The starting design is a 122-residue nanobody modelled against a LYK3/4/5 second LysM domain-containing protein from Pentapetalae. All structures here are predictions, and every effect on binding is inferred from their computed interfaces rather than measured.

Target sequence: MRTEGSCSSSCLALASYYIQEGTNLTYINNLFNQQSSEIQKYNPNLKNIDVILTHTRINVPFTCECLNGLFLGHTFSYTANHGDTYSSIANLIYSNLTTEDWVTRVNSYRPTDIPDSAKINVTVNCSCGDKHVSKDFGLFLTYPIRKGQNLKSIAAENGGVPAAVLQRYNPSSDFSAGHGLVFVPARG

Starting nanobody: EVQLQASGGGLVQAGGSLRLSCAASGSTSNILLTAWYRQSPGKERELVAKSILDVRKYADSVKGRFTISNDAAKNTVDLQMNSLKPEDTAVYYCNAEILKSITHPDLIDEVWGQGTQVTVSS

Backbone model:
């Protein structure tokens, strides 16, 4: 059970980014204002970060900060291309790391009528841990669940974290929902 | 729980100014988003202005004329309306979104205030 009322700290977090066909590292660097060398540090199992594999995930570091004392997250600035919608920005471009509803909240354009080159706020949630669950973990993935996954498969995919511990970090989450975010401790 | 009460509406001449106020009561420390909407007869309710985090956004029809602001001392969100036009005539509603959980900010409640009538005469 958490005993603190509001967030007041910051930490490093990782975004678990699912690679779609046509994605390259320069594109991802721009989305997260990152450099390939920083991404490589958090993907030690990749032989060469310059060669990213479609239908796999990479870990992208970002600053997890307390937004207005309300919650942990980070707001990225995305420059819209012709034809982008809030749905495509959330689900495709940012790889389900946010939602159309969240993009709608932090912006004012109509979701399907965005001016070319408009600056779009993209808020991604994150975790710095929960001392009531464990003090052994200090780095967390913001992890979008995909169809076909469940608690056991996500735990196994991410370093064999005990499933019970993973659930305790995410007490309200349905790991089998095929959508939504969970916070997965990283072993890293 | 949060309750909202809008006030400050009335009749004003074109070119004039009016300040709407939305008083929030209850557990207001978890308010994520505050907004003003308006609805004219025969039209859909439309966003006028919203404030979330450090971002303030306005409908194109009111940019440069309306300003949304928070007054922490009075626990209100205000809409300053300048250079009013007959087209601004509407019922104005305030709205808030409330975080239910600090650690899981996708759990959000929505609250609406009662409307306040603004009538701009030519």
């Amino acid at each position: 059970m958490r005993t603190e009322g509001s967030c007041s700290s910051s930490c490093l977090a990782l975004a678990s980014y699912y690679i779609q066909e046509g994605t390259n590292l320069t594109y991802i660097n721009n989305l997260f204002n990152q450099q390939s060398s920083e991404i490589q540090k958090y993907n030690p199992n990749l032989k060469n970060i310059d060669v990213i594999l479609t239908h796999t995930r990479i870990n992208v570091p970002f600053t997890c900060e307390c937004l207005n004392g309300l919650f942990l997250g980070h707001t990225f600035s995305y420059t819209a291309n012709h034809g982008d919608t809030y749905s495509s920005i959330a689900n495709l471009i940012y790889s389900n790391l946010t939602t159309e509803d969240w993009v709608t909240r932090v912006n004012s354009y109509r979701p399907t009528d965005i001016p070319d080159s408009a600056k779009i706020n993209v808020t991604v949630n994150c975790s710095c841990g929960d001392k009531h669950v464990s003090k052994d973990f200090g780095l967390f993935l913001t992890y979008p669940i995909r169809k076909g996954q469940n608690l056991k498969s996500i735990a196994a995919e991410n370093g064999g974290v005990p499933a019970a511990v993973l659930q305790r970090y995410n007490p309200s989450s349905d790991f089998s929902a095929g959508h939504g975010l969970v916070f997965v401790p990283a072993r890293g | 729980e949060v309750q909202l009460q809008a006030s400050g509406g009335g009749l004003v001449q074109a070119g004039g100014s009016l300040r709407l106020s939305c008083a929030a009561s209850g557990s207001t420390s978890n308010i994520l988003l505050t907004a003003w909407y308006r609805q004219s007869p025969g039209k859909e309710r439309e966003l006028v202005a919203k404030s979330i985090l450090d971002v303030r956004k306005y409908a194109d029809s009111v940019k440069g004329r309306f300003t949304i602001s928070n007054d922490a001392a009075k626990n209100t969100v205000d809409l300053q309306m300048n250079s009013l036009k007959p087209e601004d005539t509407a019922v104005y509603y305030c709205n808030a979104e409330i975080l239910k959980s600090i650690t899981h900010p996708d759990l959000i409640d929505e609250v609406w205030g009662q409307g306040t009538q603004v009538t701009v005469s030519s």

Numbering runs sequentially along each chain, not by an antibody scheme. The nanobody sits against a helical stretch of the target that includes W102, R105 and V106. Binder L33, I52 and I108 pack around target R105, and binder E97 forms a salt bridge with it. Binder K50 hydrogen-bonds to the backbone of target T104, R105 and N107, while binder L32 rests on W102.

Nearby, binder L53 touches target L67, N68 and F71, and binder K57 meets S108. From CDR3, L99 reaches target L70 and F71, I102 reaches G5 and S6, and P105 reaches F71 and N125. This design is the first parent, meaning the best so far, on which each change is made and against which it is judged.

Were the binder to take on I to Q at position 108, in CDR3, the predicted result would be a loss of binding. Isoleucine packs on target R105. Glutamine hydrogen-bonds to it instead, and binder L33 loses its own contact with that arginine. The new bond apparently does not repay the lost nonpolar packing, so I108 stays.

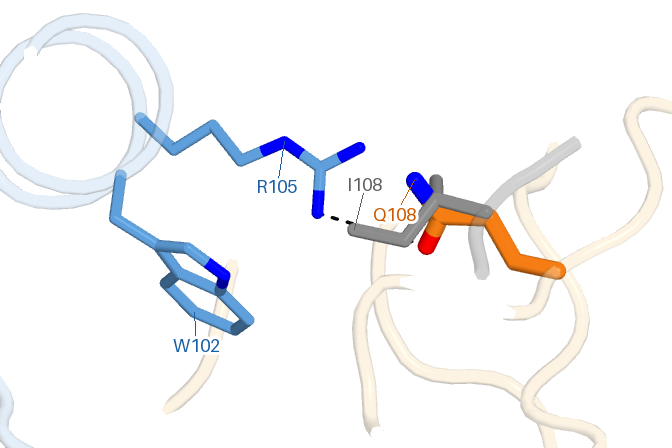
I to Q at binder position 108 near target W102 and R105, with the old side chain gray, the new one orange and target residues blue. Dashes in these pictures mark polar contacts in a single prediction; the text goes by what most predictions agree on, which may be fewer bonds.

For L to K at position 33, in CDR1, the computed binding outlook is strongly negative. Leucine lies against target R105, whereas the lysine cannot be placed reliably. A positive charge beside the arginine is a plausible cause, though no dependable contacts confirm it. The parent keeps L33.

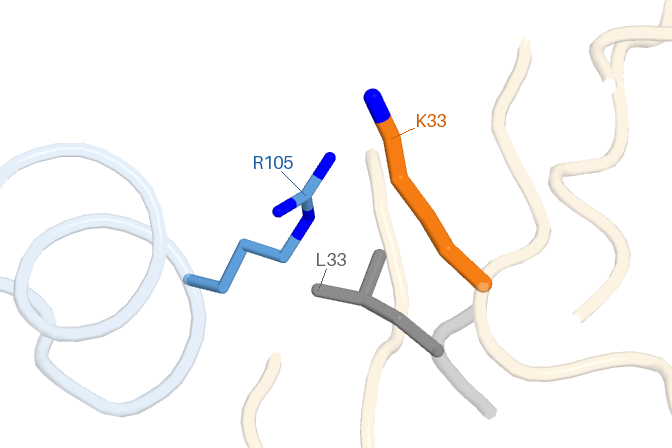
L to K at binder position 33, with target R105.

The next design pairs L to F at position 53, in CDR2, with H to Y at position 104, in CDR3. The takeaway is that predicted binding improves. F53 keeps target L67 and F71 and trades N68 for W102, which plausibly suits an aromatic ring. H104 only grazes target Y169, N170, P171 and F183, while Y104 packs on S172 and hydrogen-bonds to its backbone. Binder K57 also gains target N107, and binder L99 leaves F71. Neither change can be credited alone, and both enter the new parent.

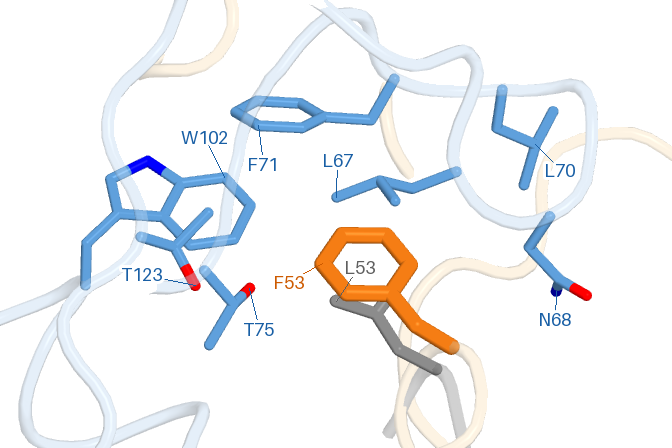
L to F at binder position 53, with target residues including L67, N68, F71 and W102.

With V to I at position 55, in CDR2, the expected result is an improvement in binding. Valine only brushes target V106 and N121, but isoleucine packs on V106. Its extra carbon seems to close a gap between nonpolar surfaces. This design becomes the parent.

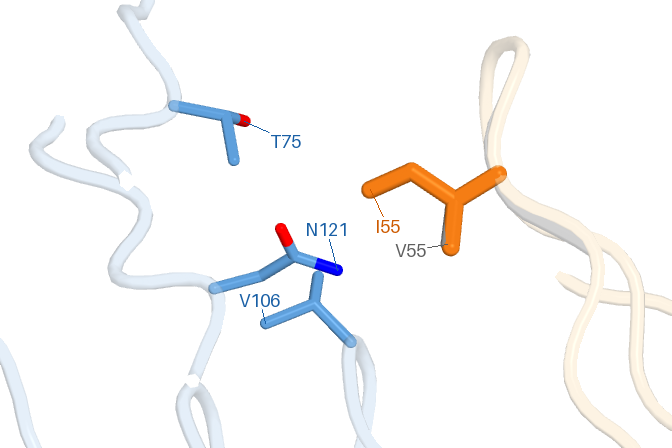
V to I at binder position 55, with target T75, V106 and N121.

For T to Y at position 103, in CDR3, the modelled outlook is neutral. Threonine has no consistent partner, and even the larger tyrosine only skims target R2 and F183. The parent is unchanged.

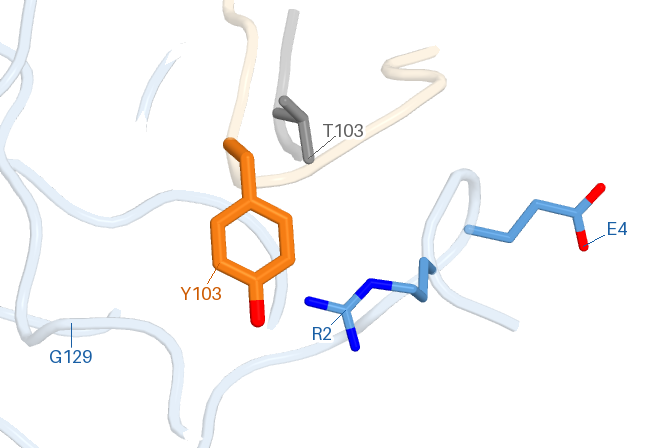
T to Y at binder position 103, with target R2, E4 and G129.

The takeaway for I to R at position 108 is that predicted binding deteriorates. Packing on target R105 gives way to a positive charge close to that arginine. Repulsion probably contributes, but neutral glutamine also does worse, so the shared cost seems to be losing the nonpolar side chain. I108 is retained.

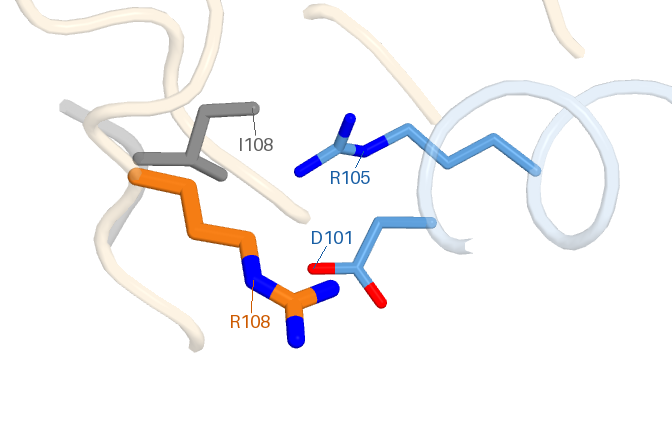
I to R at binder position 108, with target D101 and R105.

Were the binder to adopt S to Y at position 101, in CDR3, no change in binding would be expected. Neither residue holds a lasting contact with the target, so the ring adds bulk without adding interface. The serine stays.

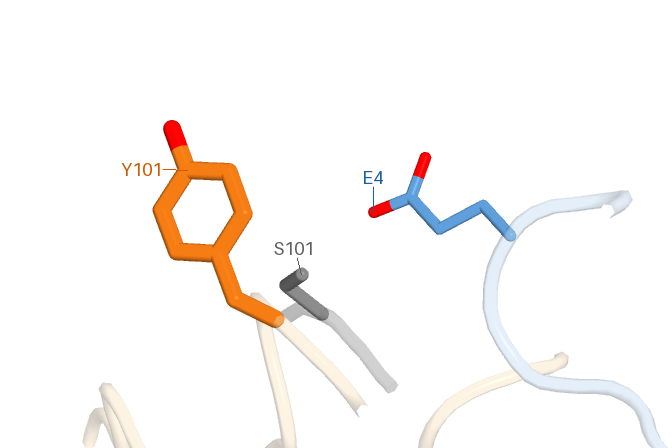
S to Y at binder position 101, with target E4.

For T to N at position 103, the predicted outlook is neutral. Asparagine, like threonine, finds no stable partner on the target. The position appears indifferent to both a small amide and a large ring, and the parent keeps T103.

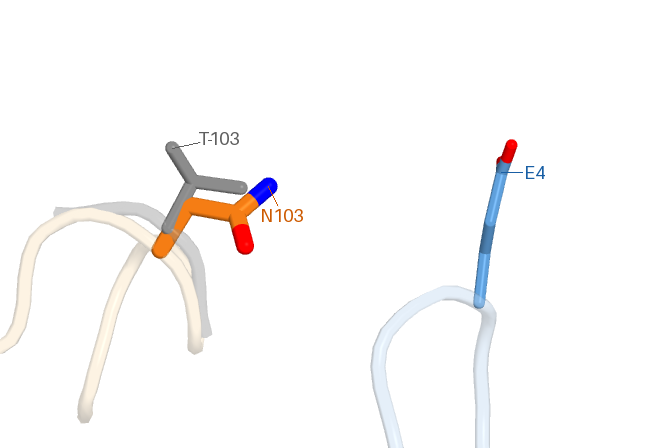
T to N at binder position 103, with target E4.

The takeaway for K to L at position 100, in CDR3, is that computed binding holds steady. Lysine makes no persistent contact, and leucine merely grazes target E4. The charge seems to matter little here, and the change is not kept.

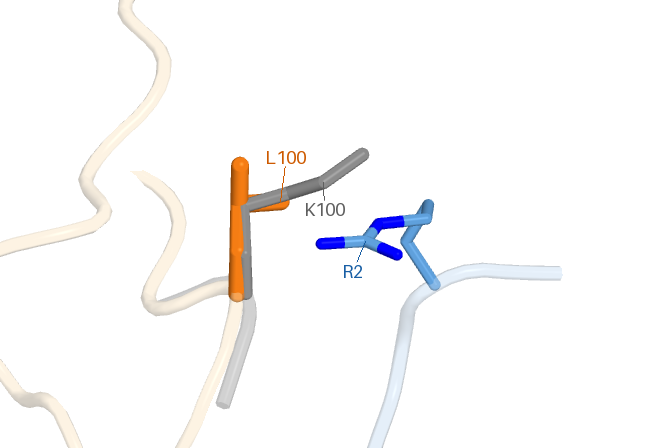
K to L at binder position 100, with target R2.

Making S to G at position 29, in CDR1, would leave predicted binding about the same. Both residues sit at the fringe of target L70, so removing the side chain gives up little. The parent stands.

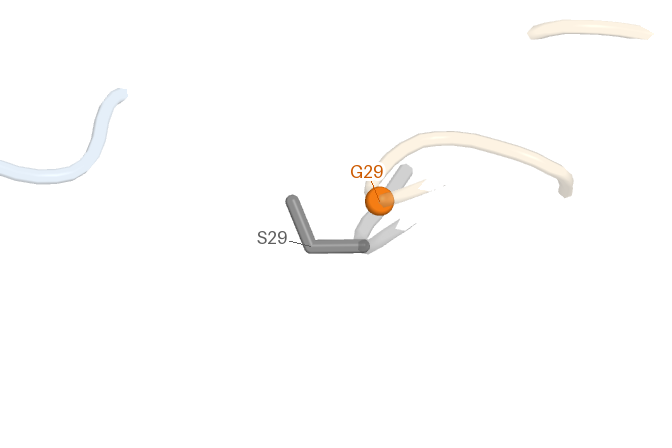
S to G at binder position 29, with no target residue close enough to draw.

For I to K at position 55, the computed outlook is negative. Lysine leaves target V106 and lies against the polar T75 and N121. Binder Y104 gains a hydrogen bond to the backbone of target S173, but this apparently cannot replace the hydrophobic contact. I55 remains.

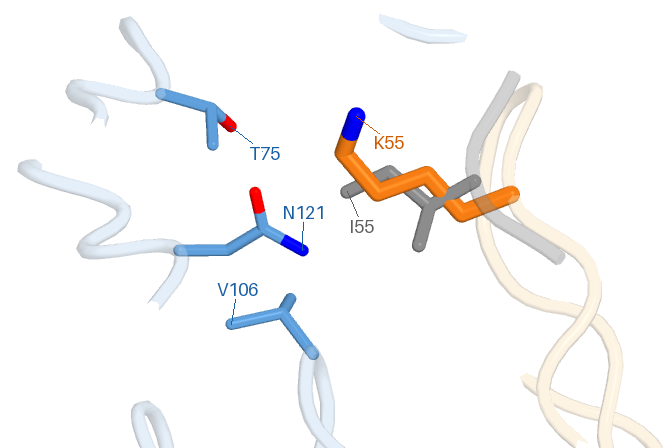
I to K at binder position 55, with target T75, V106 and N121.

The takeaway for E to D at position 97, in CDR3, is that modelled binding is essentially level. The shorter aspartate still forms the salt bridge with target R105, suggesting that either reach is adequate. The parent keeps E97.

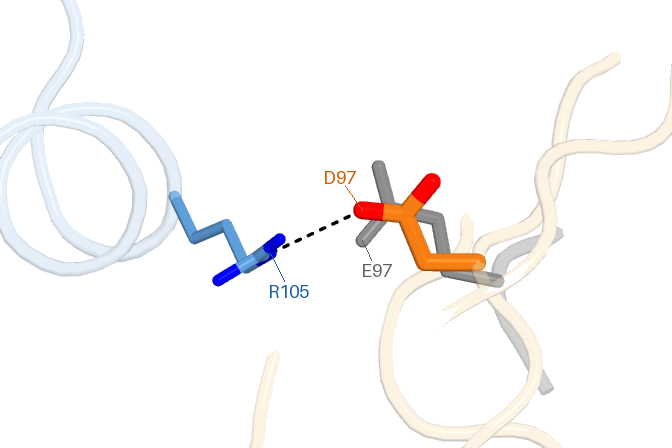
E to D at binder position 97, with target R105.

With I to L at position 55, the predicted result is no real change in binding. Leucine packs on target V106 as isoleucine does. Taken with valine and lysine, this suggests a need for a nonpolar side chain long enough to reach, with branching less important. I55 is carried forward.

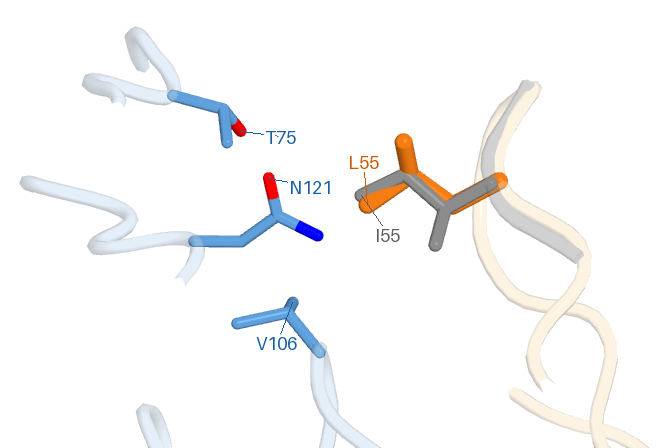
I to L at binder position 55, with target T75, V106 and N121.

For L to Y at position 32, in CDR1, the modelled outlook is sharply negative. Tyrosine keeps the leucine's contact with target W102 and adds packing and a hydrogen bond to R105. Binder T103 gains target F183, while binder L99 loses L70. These contacts do not explain so large a drop, although the ring may crowd a site that fits leucine. L32 stays.

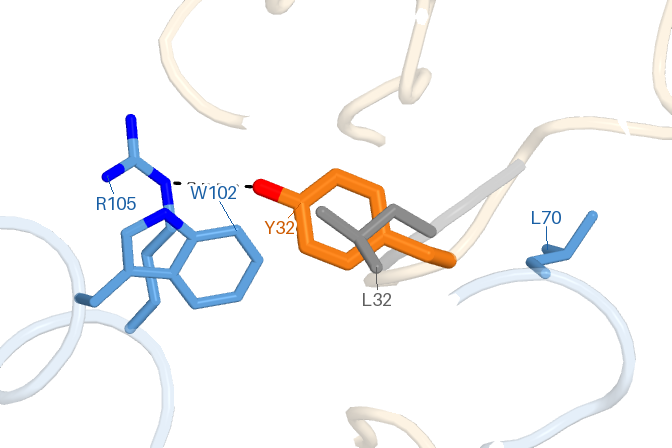
L to Y at binder position 32, with target L70, W102 and R105.

The takeaway for S to Y at position 29 is that expected binding barely moves. Tyrosine, like serine and glycine, only brushes target L70, so size seems unimportant at this edge. The change is set aside.

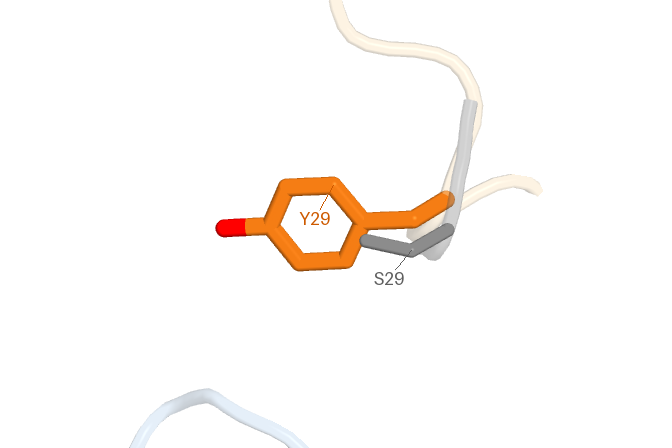
S to Y at binder position 29, with no target residue near enough to show.

Were the binder to take on D to T at position 106, in CDR3, the predicted result would be better binding. Aspartate lightly touches target W102, and threonine lightly touches F71 and N125. Around it, binder Y104 gives up its packing and hydrogen bond with target S172 and settles on F183. Binder P105 picks up S172, and binder L99 loses target L70. Since threonine itself touches so little, the gain may come from resettling the loop or removing a charge near aromatic residues. This design becomes the parent.

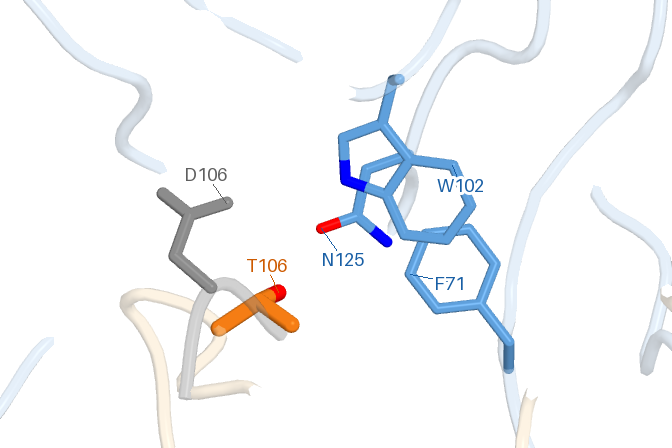
D to T at binder position 106, with target F71, W102 and N125.

The best design overall carries F53, I55, Y104 and T106. Its modelled interface is confident, and its predicted binding is far better than that of the start.

Final nanobody: EVQLQASGGGLVQAGGSLRLSCAASGSTSNILLTAWYRQSPGKERELVAKSIFDIRKYADSVKGRFTISNDAAKNTVDLQMNSLKPEDTAVYYCNAEILKSITYPTLIDEVWGQGTQVTVSS

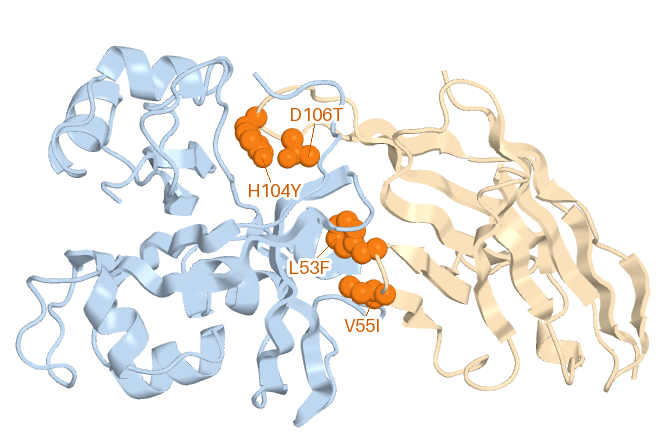
The whole final complex, with the target pale blue, the binder pale orange and side chains that differ from the start as orange spheres.

The predictions favor a binder that surrounds target R105 with aliphatic side chains at 33, 52 and 108 and meets its charge with glutamate or aspartate at 97. Binder K50 supplies hydrogen bonds to the neighboring target backbone, flanked by binder L47 and K57 on target S108. They favor leucine at 32 against target W102, and isoleucine or leucine at 55 against V106. The best design also has F53 against target L67, F71 and W102 and Y104 against F183, a pair tested only together, along with threonine in place of aspartate at 106.

Binder positions 29, 100, 101 and 103 offer little with the residues tried. The predictions argue against positive charge at 33, 55 or 108, glutamine at 108 and tyrosine at 32. At this site, an extra hydrogen bond appears to be a poor trade for a nonpolar side chain that already fits.